Target, a bacterial phosphoribosylpyrophosphate synthetase (possibly a single domain of it): MSIHAYRTVAEAVRALEQRGFTANFELIGKTFRAVESGKTFAPGDLTIVEHHRFEGASDPEELAVVYAIQAKDGTRGTLVDAYGVYANPDLSAFLKDVSIQEDRAA

Starting nanobody: QVQLVESGGGLVQSGDSLRLSCTASGRISRFLYMGWYRQAPGKRRELVADITKSDNTDYADSVKGRFTISRDNTKDTVYLQMNSLKPEDTAVYYCNAASLKYSRKYWGKGTQVTVSS

Co-folded model of the target and the binder:
């Protein structure tokens, strides 16, 4: 796994978009979708390619993780998720069933 | 459910200034960041400037010294002051934000800026 030391969530999202993760993923209710296309996805359609966690270096109330996600249909995008006081339990439940790419194995 | 509405675009001449505004339907003090991207015809969307919750700013090299991002939390508005405009600044300018609540990123519909030579 390459570790990129981003200072902020915005920096991480921007870097991932430049690498081709340009779709904007979100969960509305229990529906996970790419905003631009309106296409919806089940957890089995998705793979988390990498993630970046933010704590300590930013505002303590900004506990976040940025995911790079690839869908089976070729859609690649980003998702910003909160942990701590703003955690979204529906999104956490959804992501439990999403495959995590085995990182470069070493 | 946050909506972002851009305004202030238009047709101007090279060397002119414009100020773009982006007003949110929610409290911007709670956003992780807000910023501006632009997209010219036939090009990929690119960062112009962003500002974090802690007031850290970042700018594309092509606009440093000419553009300034700022925000007014009492009006839930972020601004992009664009000075010394050039024809290559012609693009649709999009407001962008990320919110911790609901773990969402938002985009406005864009405002056209056209700079004639």
């Amino acid at each position: 796994m390459s570790i990129h030391a981003y200072r902020t969530v915005a920096e991480a999202v921007r870097a991932l978009e430049q690498r081709g993760f340009t779709a904007n993923f979100e969960l509305i209710g229990k529906t996970f979708r790419a905003v631009e296309s309106g296409k919806t996805f089940a957890p089995g359609d998705l793979t988390i390619v990498e993630h970046h966690r933010f704590e300590g270096a930013s505002d303590p109330e900004e506990l976040a993780v940025v995911y790079a996600i690839q869908a089976k249909d070729g859609t690649r995008g980003t998702l910003v998720d909160a942990y701590g006081v703003y955690a979204n339990p529906d999104l956490s439940a959804f992501l439990k069933d999403v495959s995590i790419q085995e990182d470069r194995a070493a | 459910q946050v909506q972002l509405v851009e305004s202030g675009g238009g047709l101007v001449q090279s060397g002119d200034s414009l100020r773009l505004s982006c007003t949110a339907s929610g409290r911007i003090s709670r956003f992780l960041y807000m910023g501006w991207y632009r997209q010219a015809p036939g090009k990929r969307r690119e960062l112009v400037a962003d500002i974090t919750k802690s007031d850290n700013t970042d700018y594309a090299d092509s606009v440093k010294g000419r553009f300034t991002i700022s925000r007014d939390n009492t009006k839930d508005t972020v601004y992009l002051q664009m000075n010394s405009l050039k024809p290559e600044d012609t693009a649709v300018y999009y407001c962008n934000a990320a919110s911790l609540k609901y773990s969402r990123k938002y985009w406005g519909k864009g405002t056209q800026v056209t700079v004639s030579s």

The site spanned a target helix carrying V9, A10 and R14, strand residues including N24, E26, V80 and A82, and loops bearing Y86 and the acidic D59, E61 and E62. The nanobody's CDR1 rested on V9 and A10, CDR2 formed salt bridges with R14 and the acidic loop, and CDR3 lay across the strands. Numbering runs sequentially along each chain, without an antibody scheme.

All structures and binding outcomes here were computed, not measured. Each variant was built on and compared with the current lead, initially the starting nanobody.

## Variant 1: L32T and S103A

The variant with L32T in CDR1 and S103A in CDR3 was dropped, with worse predicted binding. Binder L32 had packed against target V9 and E62, while S103 only grazed the region around target V80 and A82. No reliable pose emerged. The smaller, more polar threonine may have covered V9 poorly, but the two edits could not be separated.

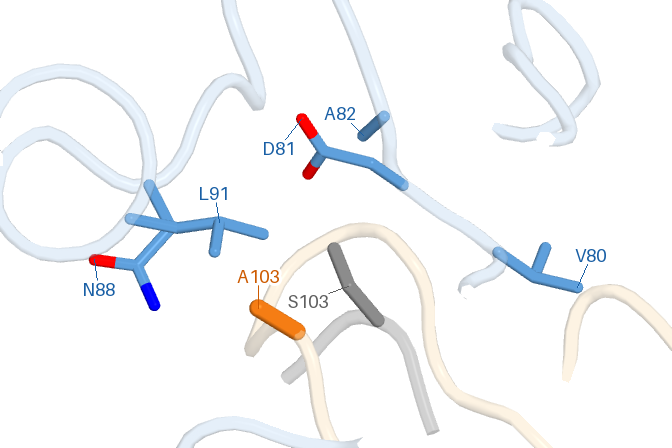
S103A near target V80, D81 and A82, with the old side chain in gray, the new one in orange and target residues in blue. The close-ups each come from a single predicted structure, whose polar contacts are dashed; only those that persist from model to model count as bonds in the text.

## Variant 2: Y33F

Relative to the current lead, Y33F in CDR1 weakened the predicted association. Binder Y33 had rested on target V9 and A10, and the variant could not be placed with confidence. Phenylalanine keeps the ring and loses only the hydroxyl, so these nonpolar contacts did not explain the decline.

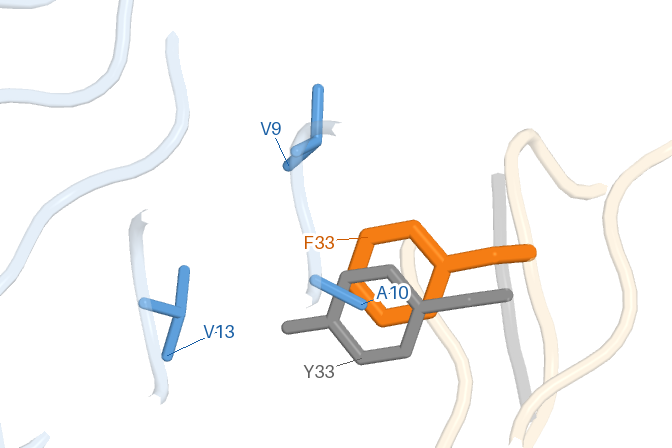
Y33F beside target V9, A10 and V13.

## Variant 3: K105Q

With K105Q in CDR3, the binder likely ranked below the current lead in predicted binding. Binder K105 had lain against target V13, N24 and V80 and hydrogen-bonded to N24 and T78. The variant had no dependable pose. Glutamine can also donate hydrogen bonds, so lysine's reach or positive charge may have been what mattered.

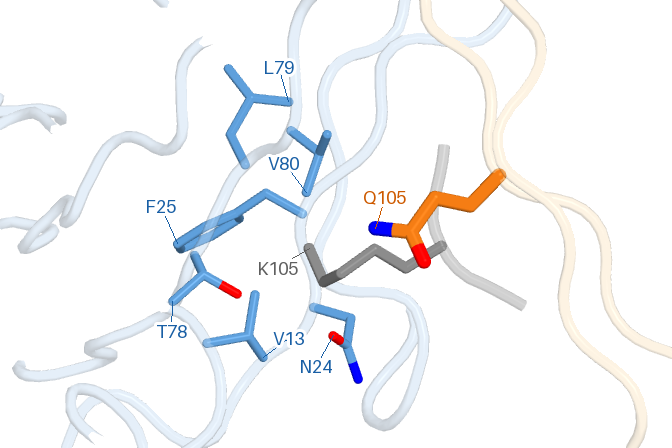
K105Q among target V13, N24, T78 and V80.

## Variant 4: Y102R

For Y102R in CDR3, predicted binding went down. Binder Y102 had made no consistent contact with the target, and the arginine variant's placement was uncertain. An effect on the loop's shape was possible, but the contacts offered no explanation.

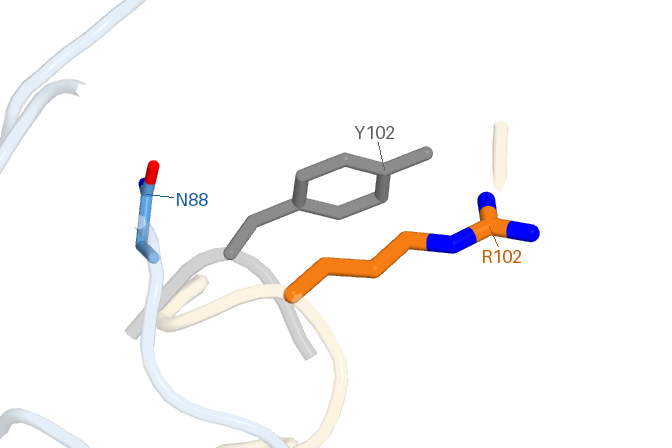
Y102R near target N88.

## Variant 5: D50G

The D50G variant, edited in CDR2, was set aside as a weaker predicted binder. Binder D50 had formed a salt bridge with target R14, and no convincing pose was found without it. Glycine probably deprived R14 of a useful countercharge, and may also have loosened the binder's backbone.

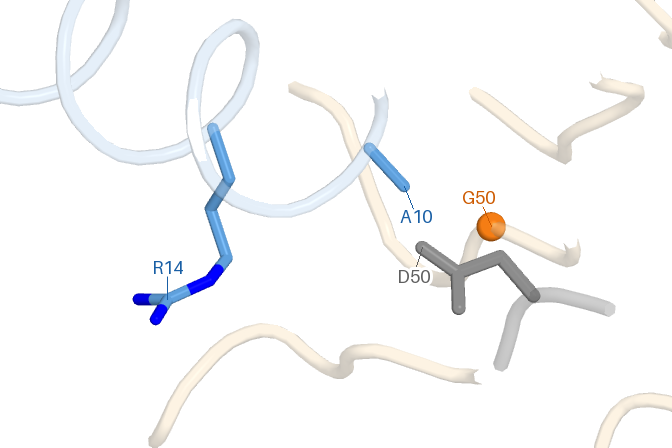
D50G beside target A10 and R14.

## Variant 6: D58Y

Compared with the current lead, D58Y in CDR2 strengthened the predicted association and was carried forward. Binder D58 had made a second salt bridge to target R14, whereas tyrosine packed against that arginine. An aromatic face suits arginine's flat, charged tip, and with binder D50 still available, a ring may have been worth more than another acid.

Elsewhere, binder framework residue Y37 gained a hydrogen bond to target E17, and binder K53 switched a salt bridge from target E61 to E62. Binder R104 and K105 lost their packing on target E26 and V13, respectively.

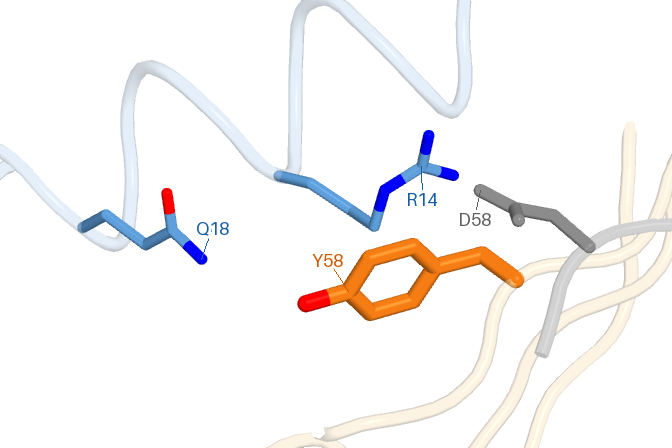
D58Y beside target R14 and Q18.

## Variant 7: L32I and K53R

With L32I in CDR1 and K53R in CDR2, the binder likely ranked above the current lead in predicted binding, and both edits were kept. Binder I32 retained leucine's contact with target V9 but not with E62. Binder K53 had formed salt bridges with target D59 and E62, while R53 both bridged and packed against D59 and E61. Arginine's broad charged group plausibly suited this cluster of acids, though neither edit was tested alone.

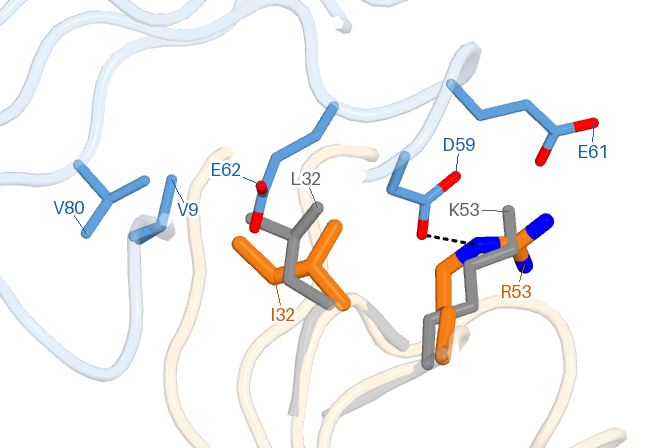
K53R and L32I with target V9, D59, E61 and E62.

## Variant 8: R104G

For R104G in CDR3, computed binding fell. Binder R104 had only brushed target E26 and I28, and glycine merely skimmed target V80. Such light contacts explained little, but the edit may have removed a longer-range attraction to E26 or made the loop too flexible.

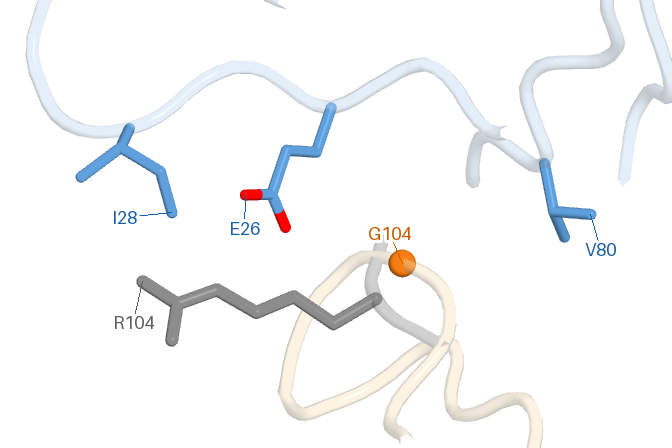
R104G near target E26, I28 and V80.

## Variant 9: N56S and Y58Q

The variant with N56S and Y58Q, both in CDR2, was discarded, with far worse predicted binding. Binder N56 had been at the fringe of target T8, while Y58 had packed on target R14. No reliable pose remained. Losing the ring seemed the likelier cause, although N56S could have contributed.

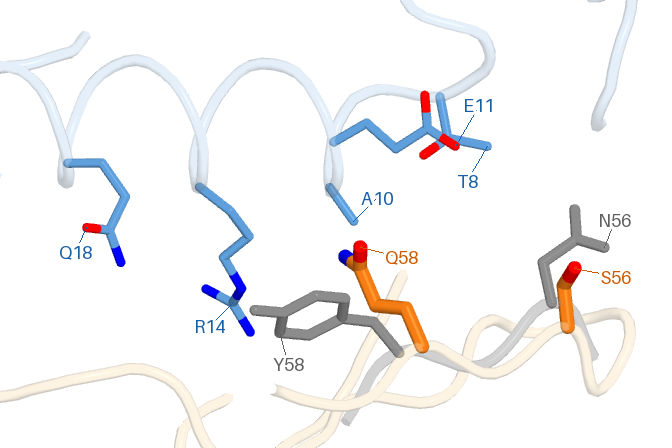
Y58Q and N56S near target T8, R14 and Q18.

## Variant 10: Y58L and L100G

Relative to the current lead, Y58L in CDR2 with L100G in CDR3 greatly weakened the predicted association. Binder Y58 had covered target R14, and L100 had nestled against target E62, A64, A82 and Y86. The variant could not be placed confidently. Leucine lacks an aromatic face for R14, and glycine has no side chain to fill the largely nonpolar patch, so either edit could have been responsible.

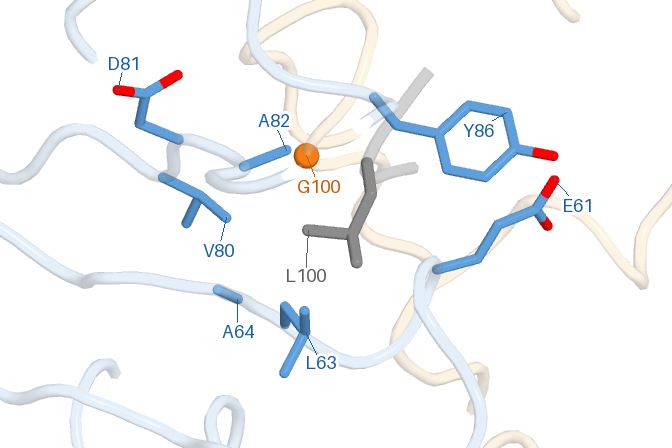
L100G among target A64, V80, A82 and Y86.

## Variant 11: Y58E and K101F

With Y58E in CDR2 and K101F in CDR3, the binder likely ranked far below the current lead in predicted binding. Binder Y58 had leaned on target R14 and K101 on target Y86, and no dependable pose survived their replacement. The result fitted the earlier preference for tyrosine over an acid at binder position 58, but the share due to K101F was unknown.

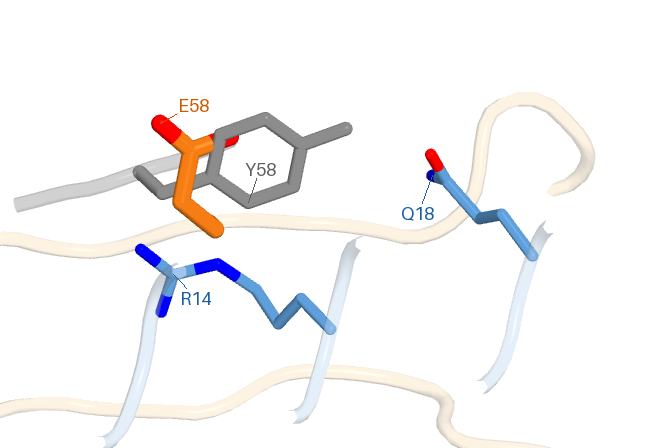
Y58E beside target R14 and Q18.

## Variant 12: S103E

For S103E in CDR3, predicted binding declined. Binder S103 had lightly touched target E26, V80, D81, A82 and L91, whereas glutamate grazed only E26 and N88. Placing a negative charge near the target's E26 and D81 may have been unfavorable.

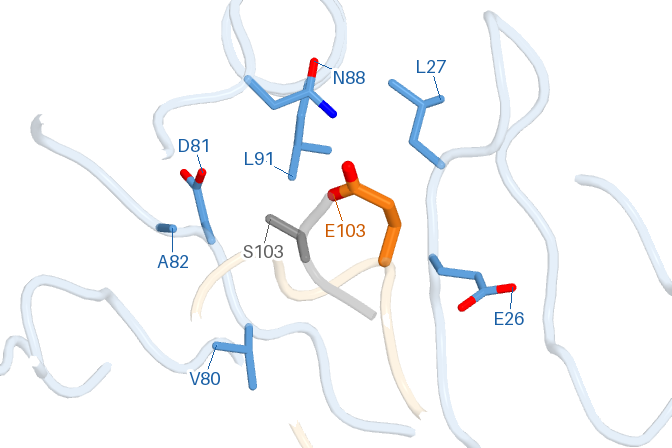
S103E near target E26, D81 and N88.

## Variant 13: K105D

The K105D variant, edited in CDR3, was dropped, with much worse predicted binding. In the current lead, binder K105 packed on target N24 and hydrogen-bonded to N24 and T78. The variant gave no trustworthy pose. Aspartate is short and oppositely charged, and probably could not replace lysine as a hydrogen-bond donor.

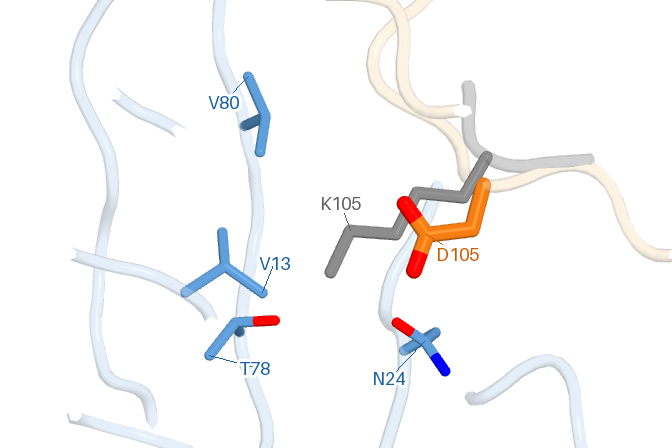
K105D laid onto the earlier design's pose, beside target V13, N24, T78 and V80.

## Variant 14: K105A

Compared with the current lead, K105A in CDR3 sharply weakened the predicted association. Alanine removed the side chain that had reached target N24 and T78, and the pose was again unresolved. Since alanine brings no repelling charge, the simple absence of a long, basic side chain appeared to be costly.

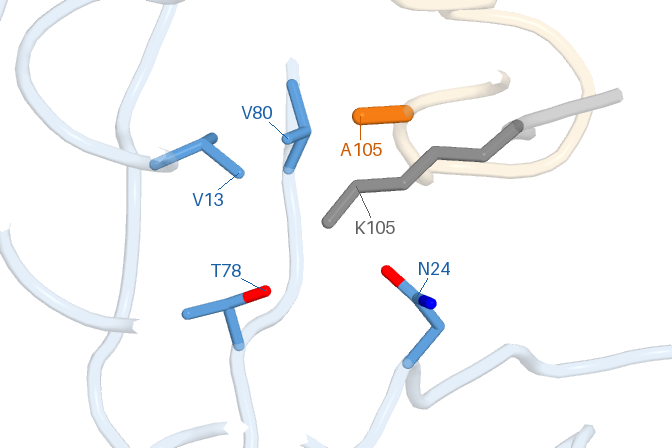
K105A beside target V13, N24, T78 and V80.

## Variant 15: Y33F and S54Y

With Y33F in CDR1 and S54Y in CDR2, the binder likely ranked far below the current lead in predicted binding. Binder F33 kept the packing on target V9 and A10 and added V13. Binder S54 had hydrogen-bonded to the backbone of target S58, while Y54 instead packed against and hydrogen-bonded to target E62. The lost backbone bond or the added bulk may have hurt, but Y33F had also fared worse alone, and the contacts did not settle the cause.

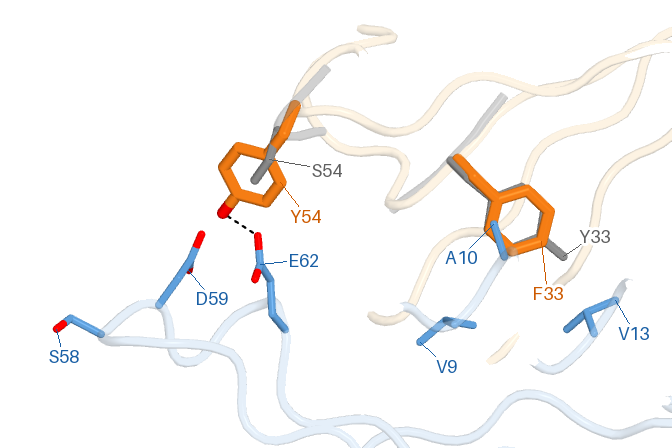
Y33F and S54Y with target V9, A10, V13, S58 and E62.

## Variant 16: S54A and L100F

For S54A in CDR2 with L100F in CDR3, computed binding fell steeply. No confident placement was found. Alanine could not supply binder S54's hydrogen bond to the backbone of target S58, and phenylalanine may have been too large for L100's seat among target E62, A64, A82 and Y86. Either might have accounted for the drop.

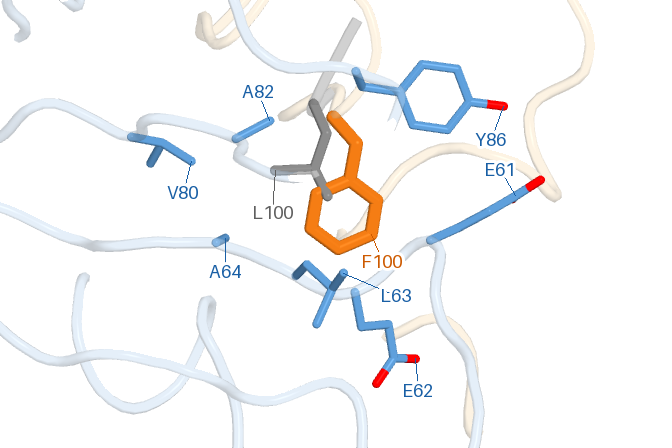
L100F among target E62, A64, A82 and Y86.

## Variant 17: Y33F and K105R

The variant with Y33F in CDR1 and K105R in CDR3 showed better predicted binding and became the current lead. Binder F33 again added target V13 to its contacts with V9 and A10. Binder R105 still packed on target N24 but exchanged lysine's hydrogen bonds to N24 and T78 for a salt bridge with target E17. Binder W107 also gained a hydrogen bond to N24.

Arginine preserved the length and charge that glutamine, aspartate and alanine lacked. Given the earlier results with Y33F, K105R was a plausible source of the gain, but it was never isolated, and F33 may have behaved differently in this setting.

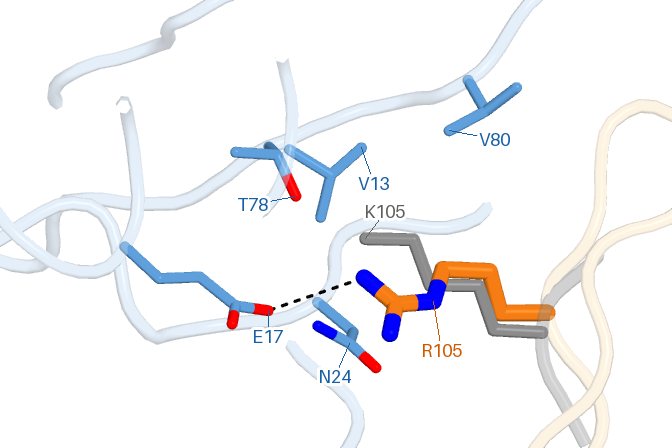
K105R among target V13, E17, N24 and T78.

## Variant 18: A98F

Relative to the current lead, A98F in CDR3 strengthened the predicted association and was retained. Binder A98 had made no steady target contact, whereas phenylalanine reached target V80, probably covering a nonpolar surface that alanine left open.

Binder Y58 also gained a hydrogen bond to target Q18, and binder R104 a salt bridge with target E26. Binder R53 gained packing on target E61 while losing contacts it had by then made with E62, and binder F33 left target V13. The benefit may thus have come partly from a resettling of the interface.

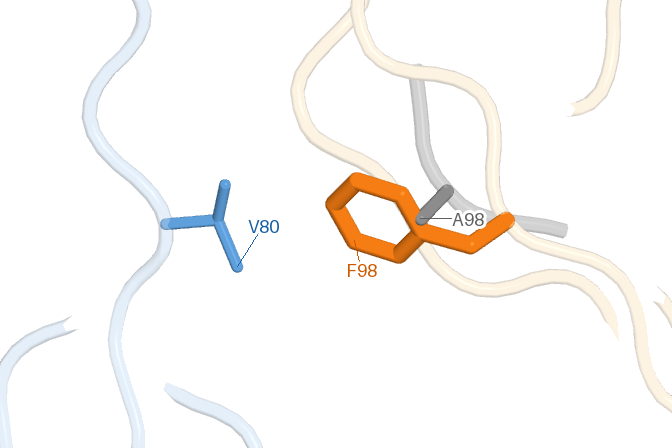
A98F beside target V80.

## Variant 19: S103R

With S103R in CDR3, the binder likely ranked alongside the current lead in predicted binding, and the edit was not adopted. Binder S103 now hydrogen-bonded to the backbone of target V80. Arginine bonded to the backbone of target Y86 instead and packed on N88, while binder L100 gained contact with target A64. The exchange appeared even, suggesting that this position accepted a long side chain more readily when it was basic than acidic.

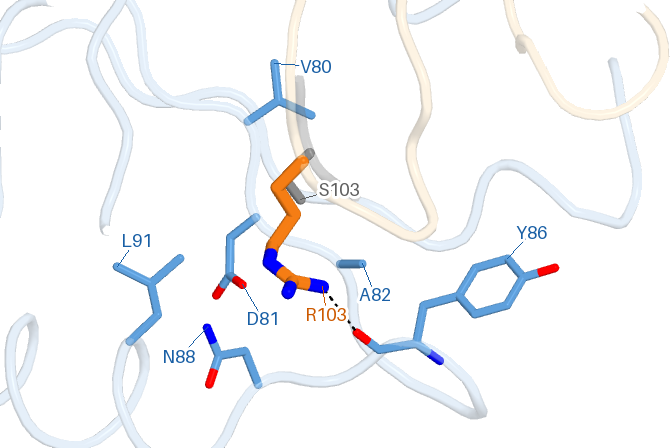
S103R near target V80, Y86 and N88.

## The resulting design

The best design overall was variant 18: QVQLVESGGGLVQSGDSLRLSCTASGRISRFIFMGWYRQAPGKRRELVADITRSDNTYYADSVKGRFTISRDNTKDTVYLQMNSLKPEDTAVYYCNAFSLKYSRRYWGKGTQVTVSS

It carried L32I, Y33F, K53R, D58Y, A98F and K105R. Its predicted binding was far better than that of the starting nanobody, and its interface was modelled with moderate confidence.

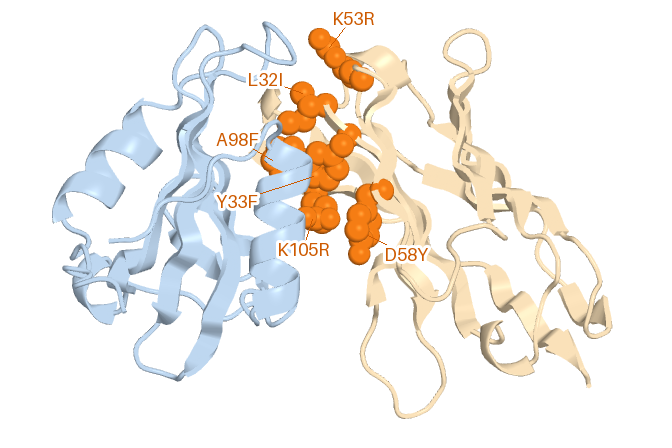
The whole final complex, with the target in pale blue, the binder in pale orange and side chains that differ from the start as orange spheres.

## What the predictions favored

On the target helix, the predictions favored meeting R14 with both an acid at binder position 50 and a tyrosine at 58, which also reached target Q18. Nonpolar binder residues at 32 and 33 covered target V9 and A10, although F33 came with a gain only alongside R105.

On the strands, they favored phenylalanine at binder position 98 against target V80. Leucine at binder 100 sat against target A82 and Y86, and both smaller and larger replacements fared poorly, though only in paired edits.

The target's acids were best met by basic side chains: binder R53 at D59 and E61, R104 at E26, and R105 at E17, with a hydrogen bond to N24. The clearest things to avoid were a neutral or acidic residue at binder 105, glycine at 50 or 104, glutamate at 103 and arginine at 102. On weaker evidence from paired edits, the predictions also favored keeping binder S54 and the ring at 58.